# Swaps in an antibody Fv against Spt5

The target was transcription elongation factor Spt5 from the TACK group: MEMSPYFAVRTTAGQEKSTALLIHARCISKSLPIKAIISPDEVRGFIFIEADSLHLVEQAVIGIKHVKGWVPGKVNPDEIETFLIPKSPLEGLNIGDIVEIISGPFRGMKGKVTRIDHSKEEVTLELLEAAYTLPITVHGDSIKKIVK

The starting Fv, with each chain numbered sequentially, was: VH: QVQLLESGGKLVKPGGSLRLSCAASGFTFNKYGMIWIRQAPGKGLEWISYINRRGTKTIYADSLMGRFTISRDNAKNSLYLQMNSLRTEDTAVYYCARGHLLGLVLGGGGGPFDHWGQGTLVTVSS VL: DIVMTQSPLSLPVTPGEPASISCRSSQSLQLSPGINALEWYLQKPGQSPQLLIYLADDRASGVPDRFSGSGSGTDFTLKISRVEAEDAGVYYCMQSRQKTRTFGGGTKVEIK

The predicted pose of the binder on its target:
């Protein structure tokens, strides 16, 4: 039993979702056994289609508005898993950033990031408003970055 | 904010060994392939090596002749380059870079290098 | 390996004027119609390189629209419609058609 491959389809940038909807509608109308259509925000100008063969993908996309072509060959399976990984709440966060605590007992307080632990998804903060002698550590889901 | 910081560059004698590190922050490190690129003083850019997000696949420039090993530790958000049998020709600034996820369509060597570190200087001299 | 050849090697430009840089590959970089595995990078003086263009004609995030890429197959061009002082630096093309990436030799853009 083998996993179905993914194929890359180039679209007009900014039209990924509308193109995916048109392809979906065709697949329903023609009963094409397409298994999934992925429109990742991280990869503009492309959508990815899970199907048993390139021929099925061609049938699904030929003549669809905003389709600019497709890449022959299967997408690397290791790379596809990237789209299934949830974004870390720590993404975009750096030491020295100012954040607000949005849940838990310290809700509403602001702090400066002093340490980031990616494996535990935790952040250590130096609170800006209080004369605290000890740093506090919170989960990344309990903070949000505020404008500088 | 994606940040990449190389370290470990120093003066080394020919035949010596050196290990470079690249500390990553501001993004989910284990989601991305990583790359080493070097630039000899006054010269152009030279791609060296790629490692996929899991560390299970590596690619090297032929010019390295098996002397360098790329590795990563996803628990520590760190990328490494082990350099052995160093030659004067290896003198360069070494950059780590992140592969854009578009690498899916670009032949398996990582995507465009969308973020680069500041570089670390390796000097190989007697 | 695919050899990447850039021209010119040095390009003095007056601010406000256009600039054009050529990149030629020894083999086709076309993956499929409309998809070419070519990238452009800029290295400003004293800085690390930054991505400008990928897939021959797509601008990277934050890159001003005065930069545009074009070409297909083996011949590619980077154009700056109206050069600004901060555009000074060395421009490199790079092929990503093969797993082993190769850069062009660079084009130094100097502001007169």
């Amino acid at each position: 039993m083998e996993m179905s491959p993914y194929f890359a389809v180039r679209t007009t940038a900014g039209q990924e979702k509308s193109t995916a909807l048109l392809i979906h509608a065709r697949c329903i109308s023609k009963s094409l056994p397409i298994k999934a259509i992925i429109s990742p925000d991280e990869v503009r100008g492309f959508i990815f289609i899970e199907a048993d063969s390139l021929h099925l993908v061609e049938q699904a996309v030929i003549g669809i508005k905003h389709v600019k072509g497709w890449v022959p060959g299967k997408v690397n399976p290791d790379e596809i898993e990237t789209f299934l990984i949830p974004k870390s709440p720590l993404e975009g966060l750096n030491i020295g950033d100012i954040v607000e605590i949005i849940s838990g007992p310290f809700r509403g307080m602001k702090g400066k990031v002093t340490r980031i632990d990616h494996s535990k998804e935790e952040v250590t903060l130096e609170l800006l408003e209080a004369a605290y002698t000890l740093p506090i550590t919170v989960h990344g889901d309990s903070i949000k970055k505020i404008v500088k | 904010q994606v940040q990449l910081l190389e370290s470990g560059g120093k003066l080394v004698k020919p035949g010596g060994s050196l290990r470079l590190s690249c500390a990553a922050s501001g993004f989910t490190f284990n989601k991305y392939g990583m790359i080493w690129i070097r630039q000899a003083p006054g010269k152009g850019l030279e791609w060296i090596s790629y490692i996929n997000r899991r560390g299970t696949k590596t690619i090297y420039a032929d010019s390295l002749m098996g002397r360098f090993t790329i590795s990563r530790d996803n628990a520590k958000n760190s990328l490494y380059l082990q350099m052995n049998s160093l030659r004067t020709e290896d003198t360069a600034v070494y950059y780590c870079a992140r592969g854009h996820l578009l690498g899916l369509v670009l032949g398996g060597g990582g995507g465009p290098f969308d973020h680069w570190g500041q570089g670390t200087l390796v000097t190989v001299s007697s | 390996d695919i050899v990447m050849t850039q021209s010119p090697l040095s390009l003095p430009v007056t601010p406000g004027e256009p600039a054009s840089i050529s990149c030629r590959s020894s083999q086709s970089l076309q993956l499929s119609p409309g998809i070419n595995a070519l990238e452009w990078y800029l290295q400003k003086p004293g800085q690390s390189p930054q991505l400008l263009i990928y897939l021959a004609d797509d601008r990277a995030s934050g890159v001003p629209d005065r930069f545009s890429g074009s070409g297909s197959g083996t011949d590619f061009t980077l154009k700056i419609s109206r050069v600004e002082a901060e555009d000074a630096g060395v421009y490199y093309c790079m092929q990503s058609r093969q797993k082993t990436r190769t850069f062009g030799g660079g084009t130094k853009v100097e502001i007169k």

Nothing was measured in the laboratory, and every structure and effect described here is a computed prediction.

## Round 1: light S32R and I35W

With light S32R and I35W introduced into CDR-L1, binding was predicted to weaken greatly. S32 had hydrogen-bonded to the backbone of target W70, and I35 had packed against target R10 and F46. The variant could not be placed reliably. The larger side chains may have crowded the site, but neither could be blamed individually.

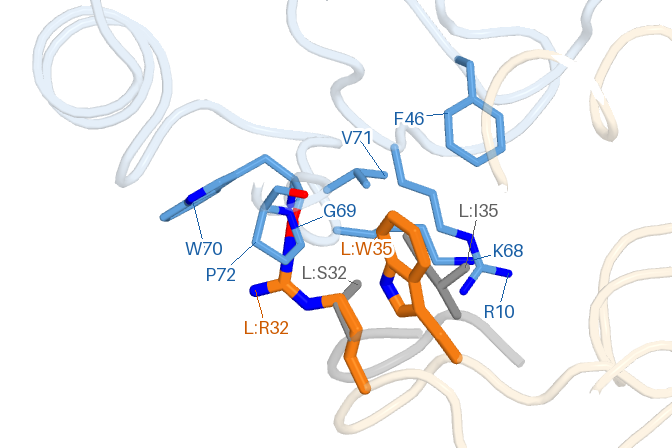
Light S32R and I35W near target R10, F46 and W70, with old side chains gray, new ones orange and target residues blue. These views use one predicted model apiece and draw its polar contacts as dashes; the text follows the consensus of the predictions, so the two can differ.

## Round 2: light D58Q

The model said light D58Q left the interface about as strong. The CDR-L2 salt bridge to target R10 dwindled to a glancing contact, suggesting that this charge was dispensable. The swap was not kept.

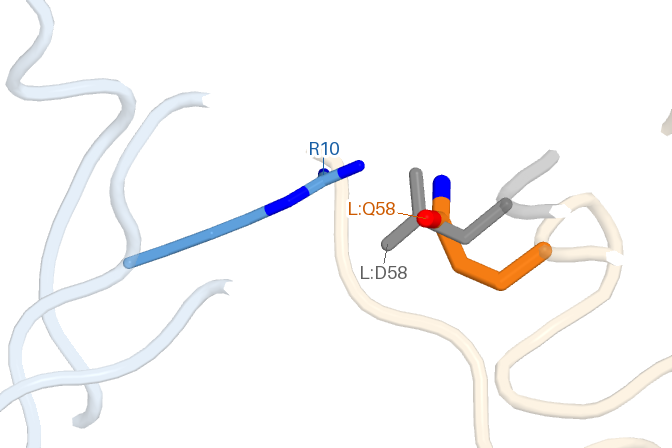
Light D58Q beside target R10.

## Round 3: heavy L104D

The heavy L104D variant was predicted to keep the strength of the running best. This CDR-H3 leucine had packed against target F48, V75, E79 and F83, whereas aspartate lay against the like-charged E79. New packing by heavy L101 and L102 may have compensated. The swap was not kept.

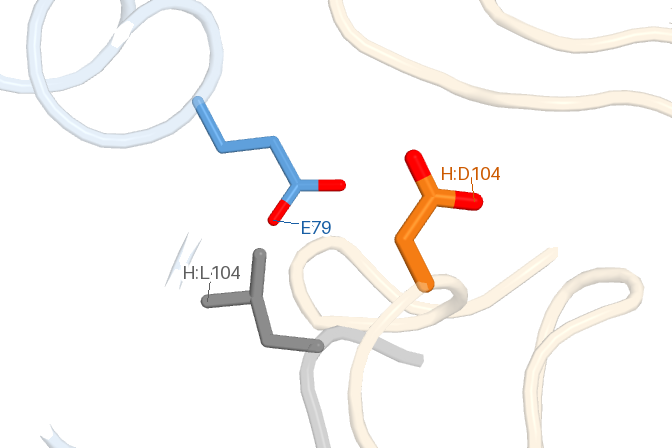
Heavy L104D beside target E79, with the old binder overlaid on the new pose.

## Round 4: heavy R53K

With heavy R53K in CDR-H2, predicted binding stayed about the same. Lysine retained the hydrogen bond to the target D78 backbone, traded a salt bridge with target E81 for one with E79, and hydrogen-bonded to target T82. Either positive residue seemed to suit this acidic patch, and arginine stayed.

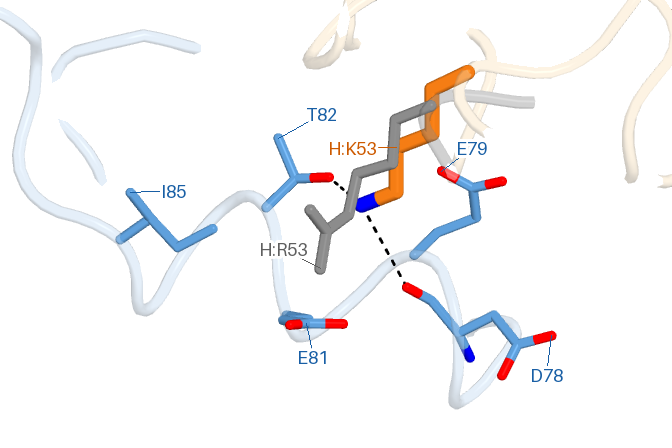
Heavy R53K among target D78, E79, E81 and T82.

## Round 5: light D57A

According to the model, light D57A strengthened the interface, and it became the running best. Alanine gave up a CDR-L2 salt bridge to target R10 and made no lasting contact. Heavy R53 and R54 engaged target D78 more closely, so the benefit may have been indirect.

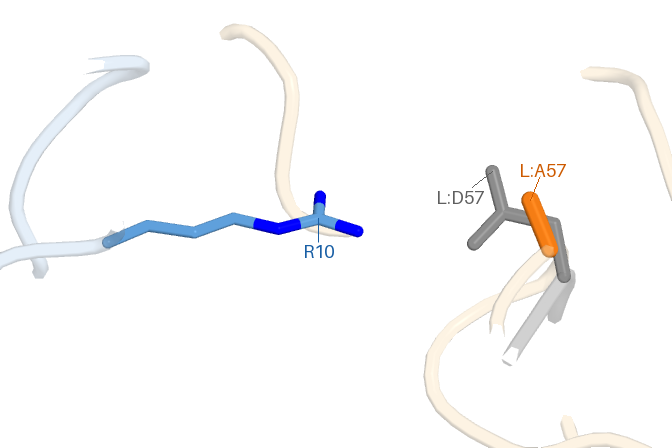
Light D57A beside target R10.

## Round 6: heavy R54K and L104G

The variant with heavy R54K and L104G lost predicted strength against the running best and was dropped. Lysine preserved the salt bridges to target D78 and E81 but not the packing on D78. Glycine shed the leucine's packing, and heavy V105 shifted from target A8 and F46 toward V75. This round could not separate the two effects.

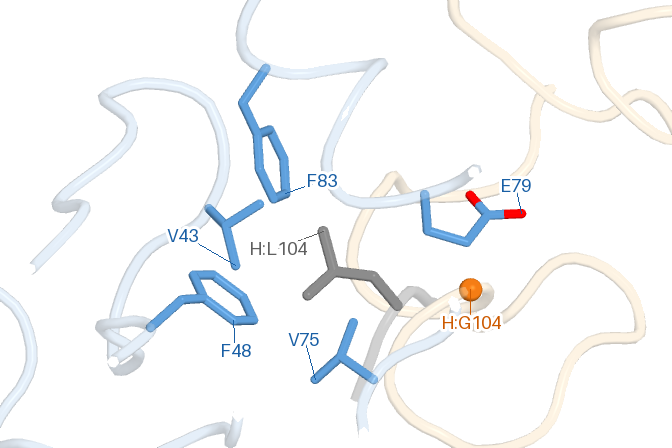
Heavy L104G near target F48, V75, E79 and F83.

## Round 7: light A37L and A57D

When light A37L and A57D were introduced, predicted binding improved, giving a new running best. Aspartate restored the salt bridge to target R10, while neither residue at light 37 held a target contact. Elsewhere, heavy T28 gained a hydrogen bond to target E91.

The design now differed from the start only by A37L, which pointed to that swap as the source of the net gain. Leucine may have helped shape CDR-L1, though its contacts offered no explanation.

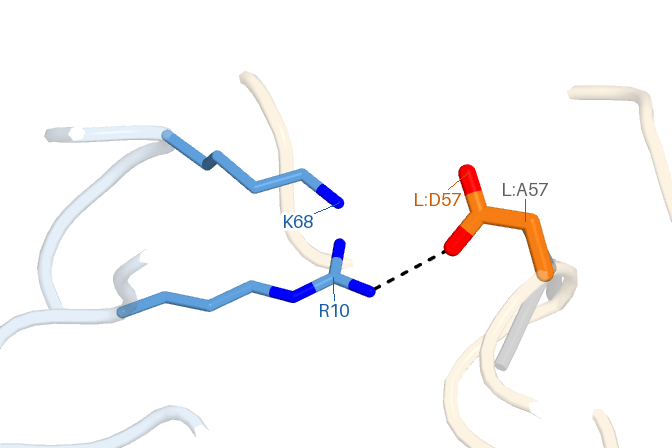
Light A57D near target R10 and K68.

## Round 8: heavy L101R

The model said heavy L101R left interface strength about unchanged. Leucine had packed against target E42 and F83. Arginine kept the F83 contact, formed a salt bridge with E42 and hydrogen-bonded to target T82. Heavy K31 lost its own bridge to E42, so one charge pair apparently just replaced another. Leucine stayed.

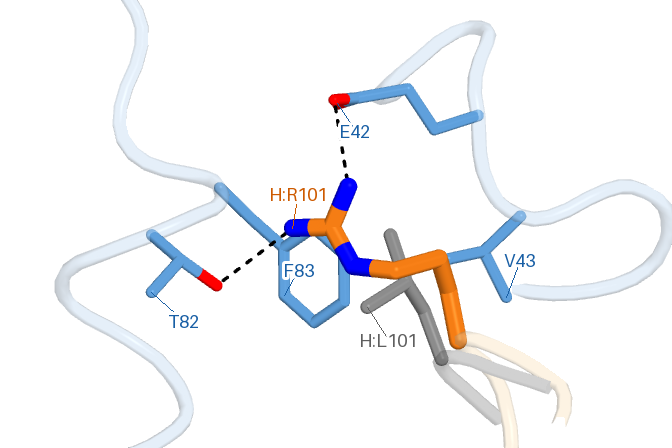
Heavy L101R near target E42, T82 and F83.

## Round 9: heavy L106I and light I35V

The variant with heavy L106I and light I35V was predicted to bind more weakly than the running best and was dropped. Heavy 106 went from grazing target V71 to packing on F46 and V71. Light 35, however, exchanged target R10, W70 and V71 for G69 alone. The shorter valine plausibly underfilled its site, although neither swap was tested separately.

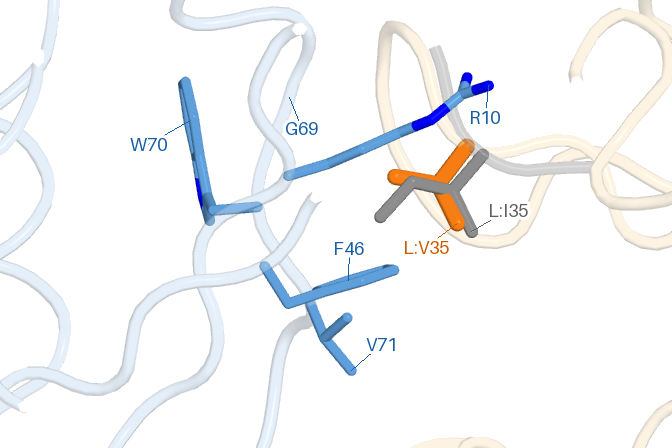
Light I35V near target R10, G69, W70 and V71.

## Round 10: light G34L

With light G34L introduced, binding was expected to weaken, and glycine stayed. The backbone hydrogen bond to target R10 survived and leucine packed against target K68, but light I35 lost touch with target V71. Glycine may have allowed a loop shape that seated its neighbor better.

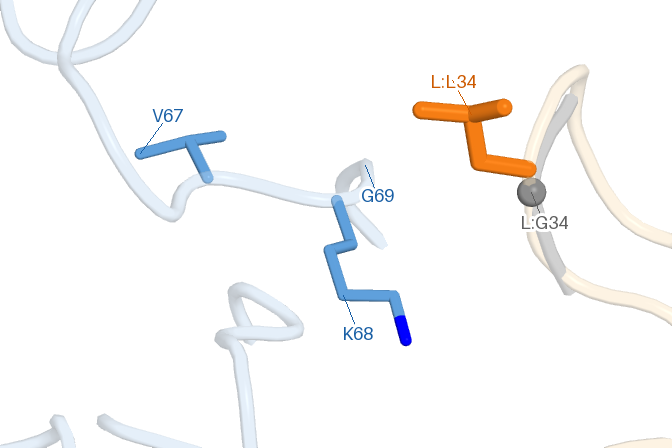
Light G34L near target V67, K68 and G69.

## Round 11: heavy F27L

In the model, heavy F27L left the interface about as strong and was not kept. This CDR-H1 phenylalanine had only brushed target E91, and leucine brushed E91 and G92, so there was probably little to gain or lose.

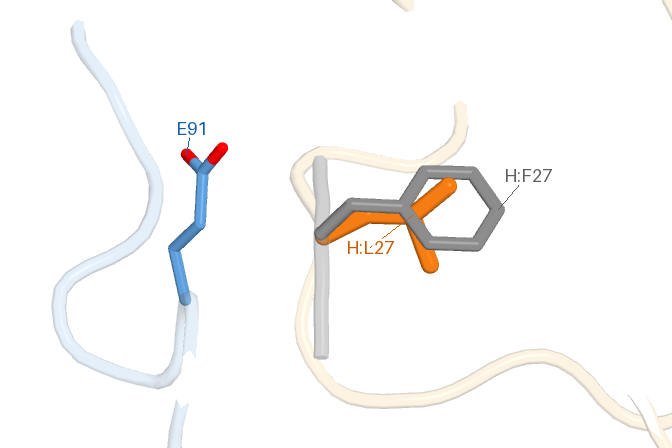
Heavy F27L beside target E91.

## Round 12: heavy V105I

The heavy V105I variant matched the predicted strength of the running best, and valine stayed. Both residues packed against target F48 and V75, with isoleucine exchanging target A8 for F46 and F83. This hydrophobic patch seemed to accept either branched side chain.

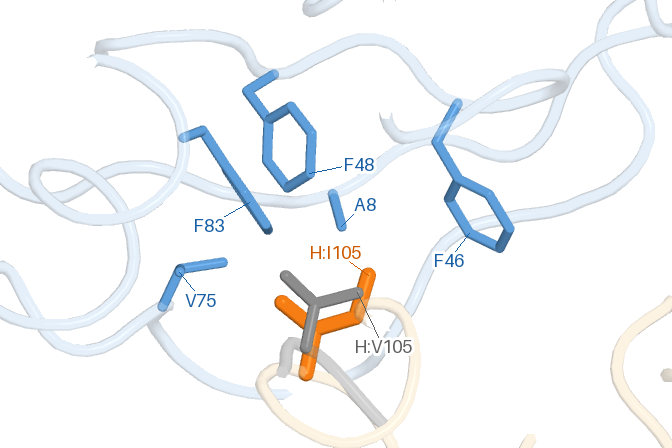
Heavy V105I among target A8, F46, F48, V75 and F83.

## Round 13: light S32N and I35H

With light S32N and I35H introduced, predicted binding weakened greatly, and both were discarded. Asparagine preserved serine's contacts with target W70 and P72. Histidine still met target R10 and W70 but exchanged V71 for G69. A polar ring may have suited this site poorly, though such modest contact changes hardly explained the size of the loss, and either swap could have contributed.

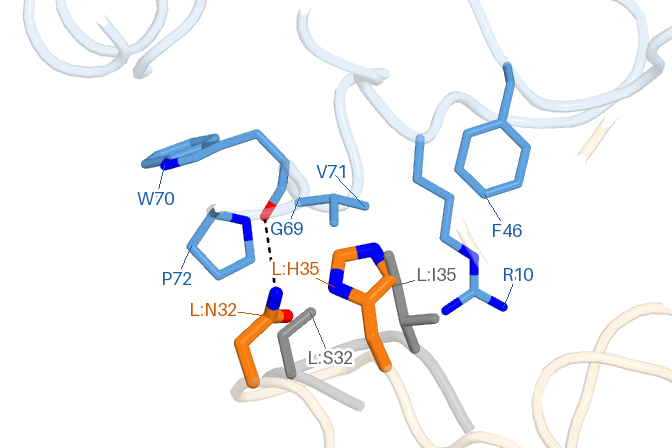
Light S32N and I35H near target R10, W70, V71 and P72.

## Round 14: heavy L104G

The model said heavy L104G strengthened the interface, making it the running best. Leucine had by now been resting on polar target E79 and T82, and glycine only grazed E79. Heavy R53 regained its bonds to target D78 and E81, and heavy L101 packed against target V43. Removing the side chain perhaps let these neighbors settle. The loss in round 6 may therefore have reflected R54K or the different light chain.

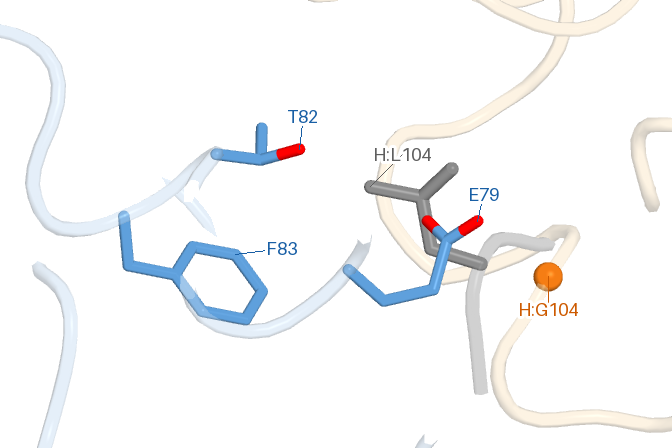
Heavy L104G near target E79, T82 and F83.

## Round 15: heavy V105N and light P33I

The variant with heavy V105N and light P33I lost much of the running best's predicted strength and was dropped. Valine had packed against target F48 and V75, while proline had lightly touched target K68, G69 and W70. No dependable pose emerged. A polar amide on a hydrophobic patch, a loop deprived of its rigid proline, or both could have been responsible.

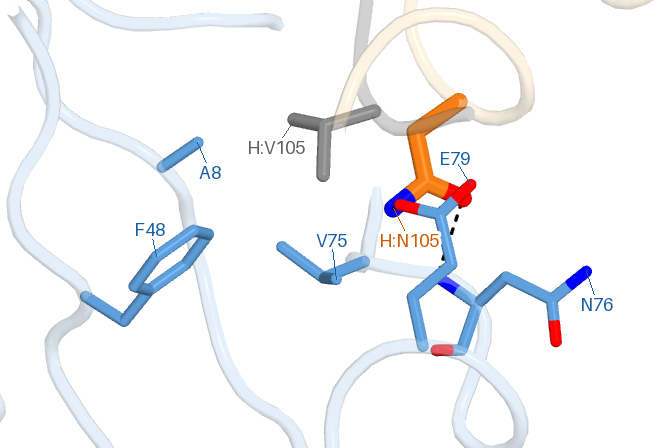
Heavy V105N near target A8, F48 and V75.

## Round 16: light L31G

When light L31G was introduced, binding was predicted to weaken greatly, so leucine stayed. It had packed against target V71 and P72, whereas glycine scarcely reached P72. Lost hydrophobic contact, perhaps with a looser CDR-L1, was the likely cause.

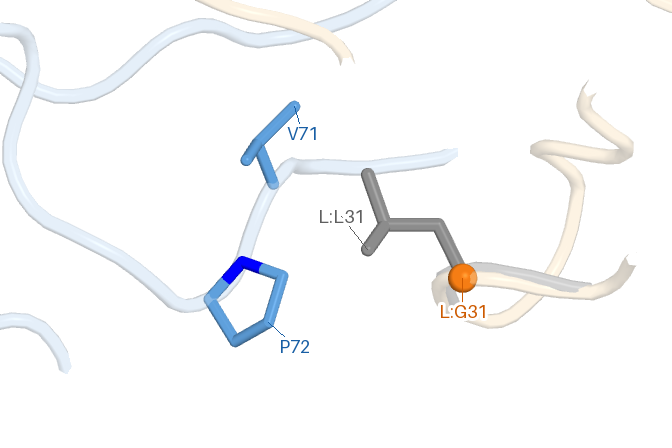
Light L31G beside target V71 and P72.

## Round 17: light L55I

The model said light L55I left interface strength about the same, and it was not kept. Both isomers packed against target R10 and F46, suggesting that this CDR-L2 site tolerated a change in branching.

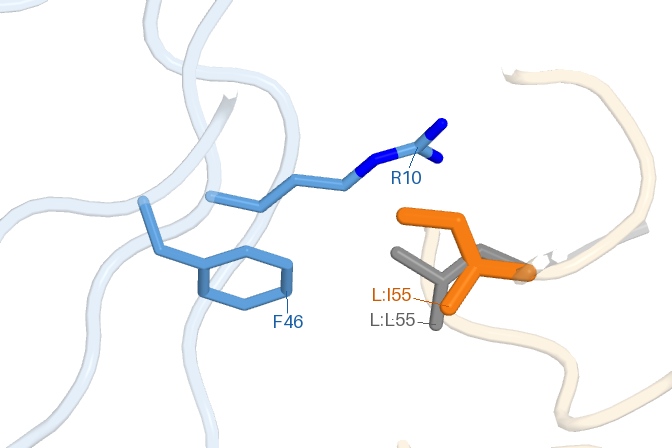
Light L55I beside target R10 and F46.

## The final design

The best design overall came from round 14 and carried light A37L and heavy L104G. It was predicted to bind far better than the start, with moderate confidence in the modelled interface.

Its sequence was: VH: QVQLLESGGKLVKPGGSLRLSCAASGFTFNKYGMIWIRQAPGKGLEWISYINRRGTKTIYADSLMGRFTISRDNAKNSLYLQMNSLRTEDTAVYYCARGHLLGGVLGGGGGPFDHWGQGTLVTVSS VL: DIVMTQSPLSLPVTPGEPASISCRSSQSLQLSPGINLLEWYLQKPGQSPQLLIYLADDRASGVPDRFSGSGSGTDFTLKISRVEAEDAGVYYCMQSRQKTRTFGGGTKVEIK

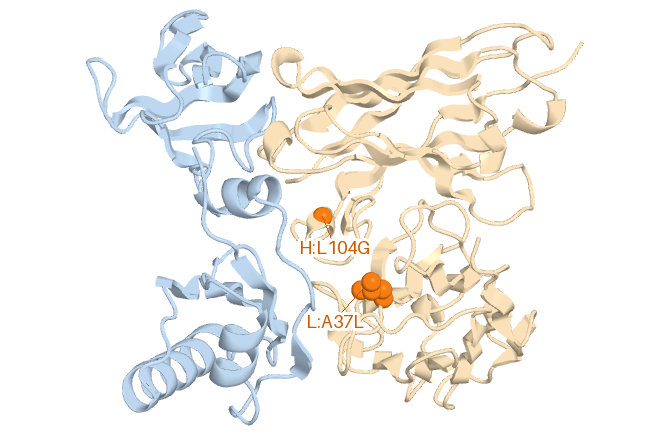
The final complex, with the target pale blue, the binder pale orange and side chains that differ from the start as orange spheres.

## What the predictions favored

The predictions favored hydrophobic side chains against the target's nonpolar surface: light L31 on V71 and P72, light I35 on R10, W70 and V71, heavy L102 and light L55 on F46, and valine or isoleucine at heavy 105 on F48 and V75. Positive residues at heavy 53 and 54 complemented target D78 and E81, as heavy K31 did target E42. Light D57 and D58 paired with target R10, though either could be given up singly. Small residues served at light 32 and 34, which hydrogen-bonded to target W70 and R10. Leucine was favored at light 37 and, in that setting, glycine at heavy 104, although neither packed against the target.

The clearest things to avoid were removing the light L31 side chain and enlarging light G34. Every variant that altered light I35 also fared worse, as did the one pairing a polar heavy 105 with the loss of light P33, though these all involved double swaps. Extra contacts alone were a poor guide to predicted binding, since a gain at one position often came with a loss at another.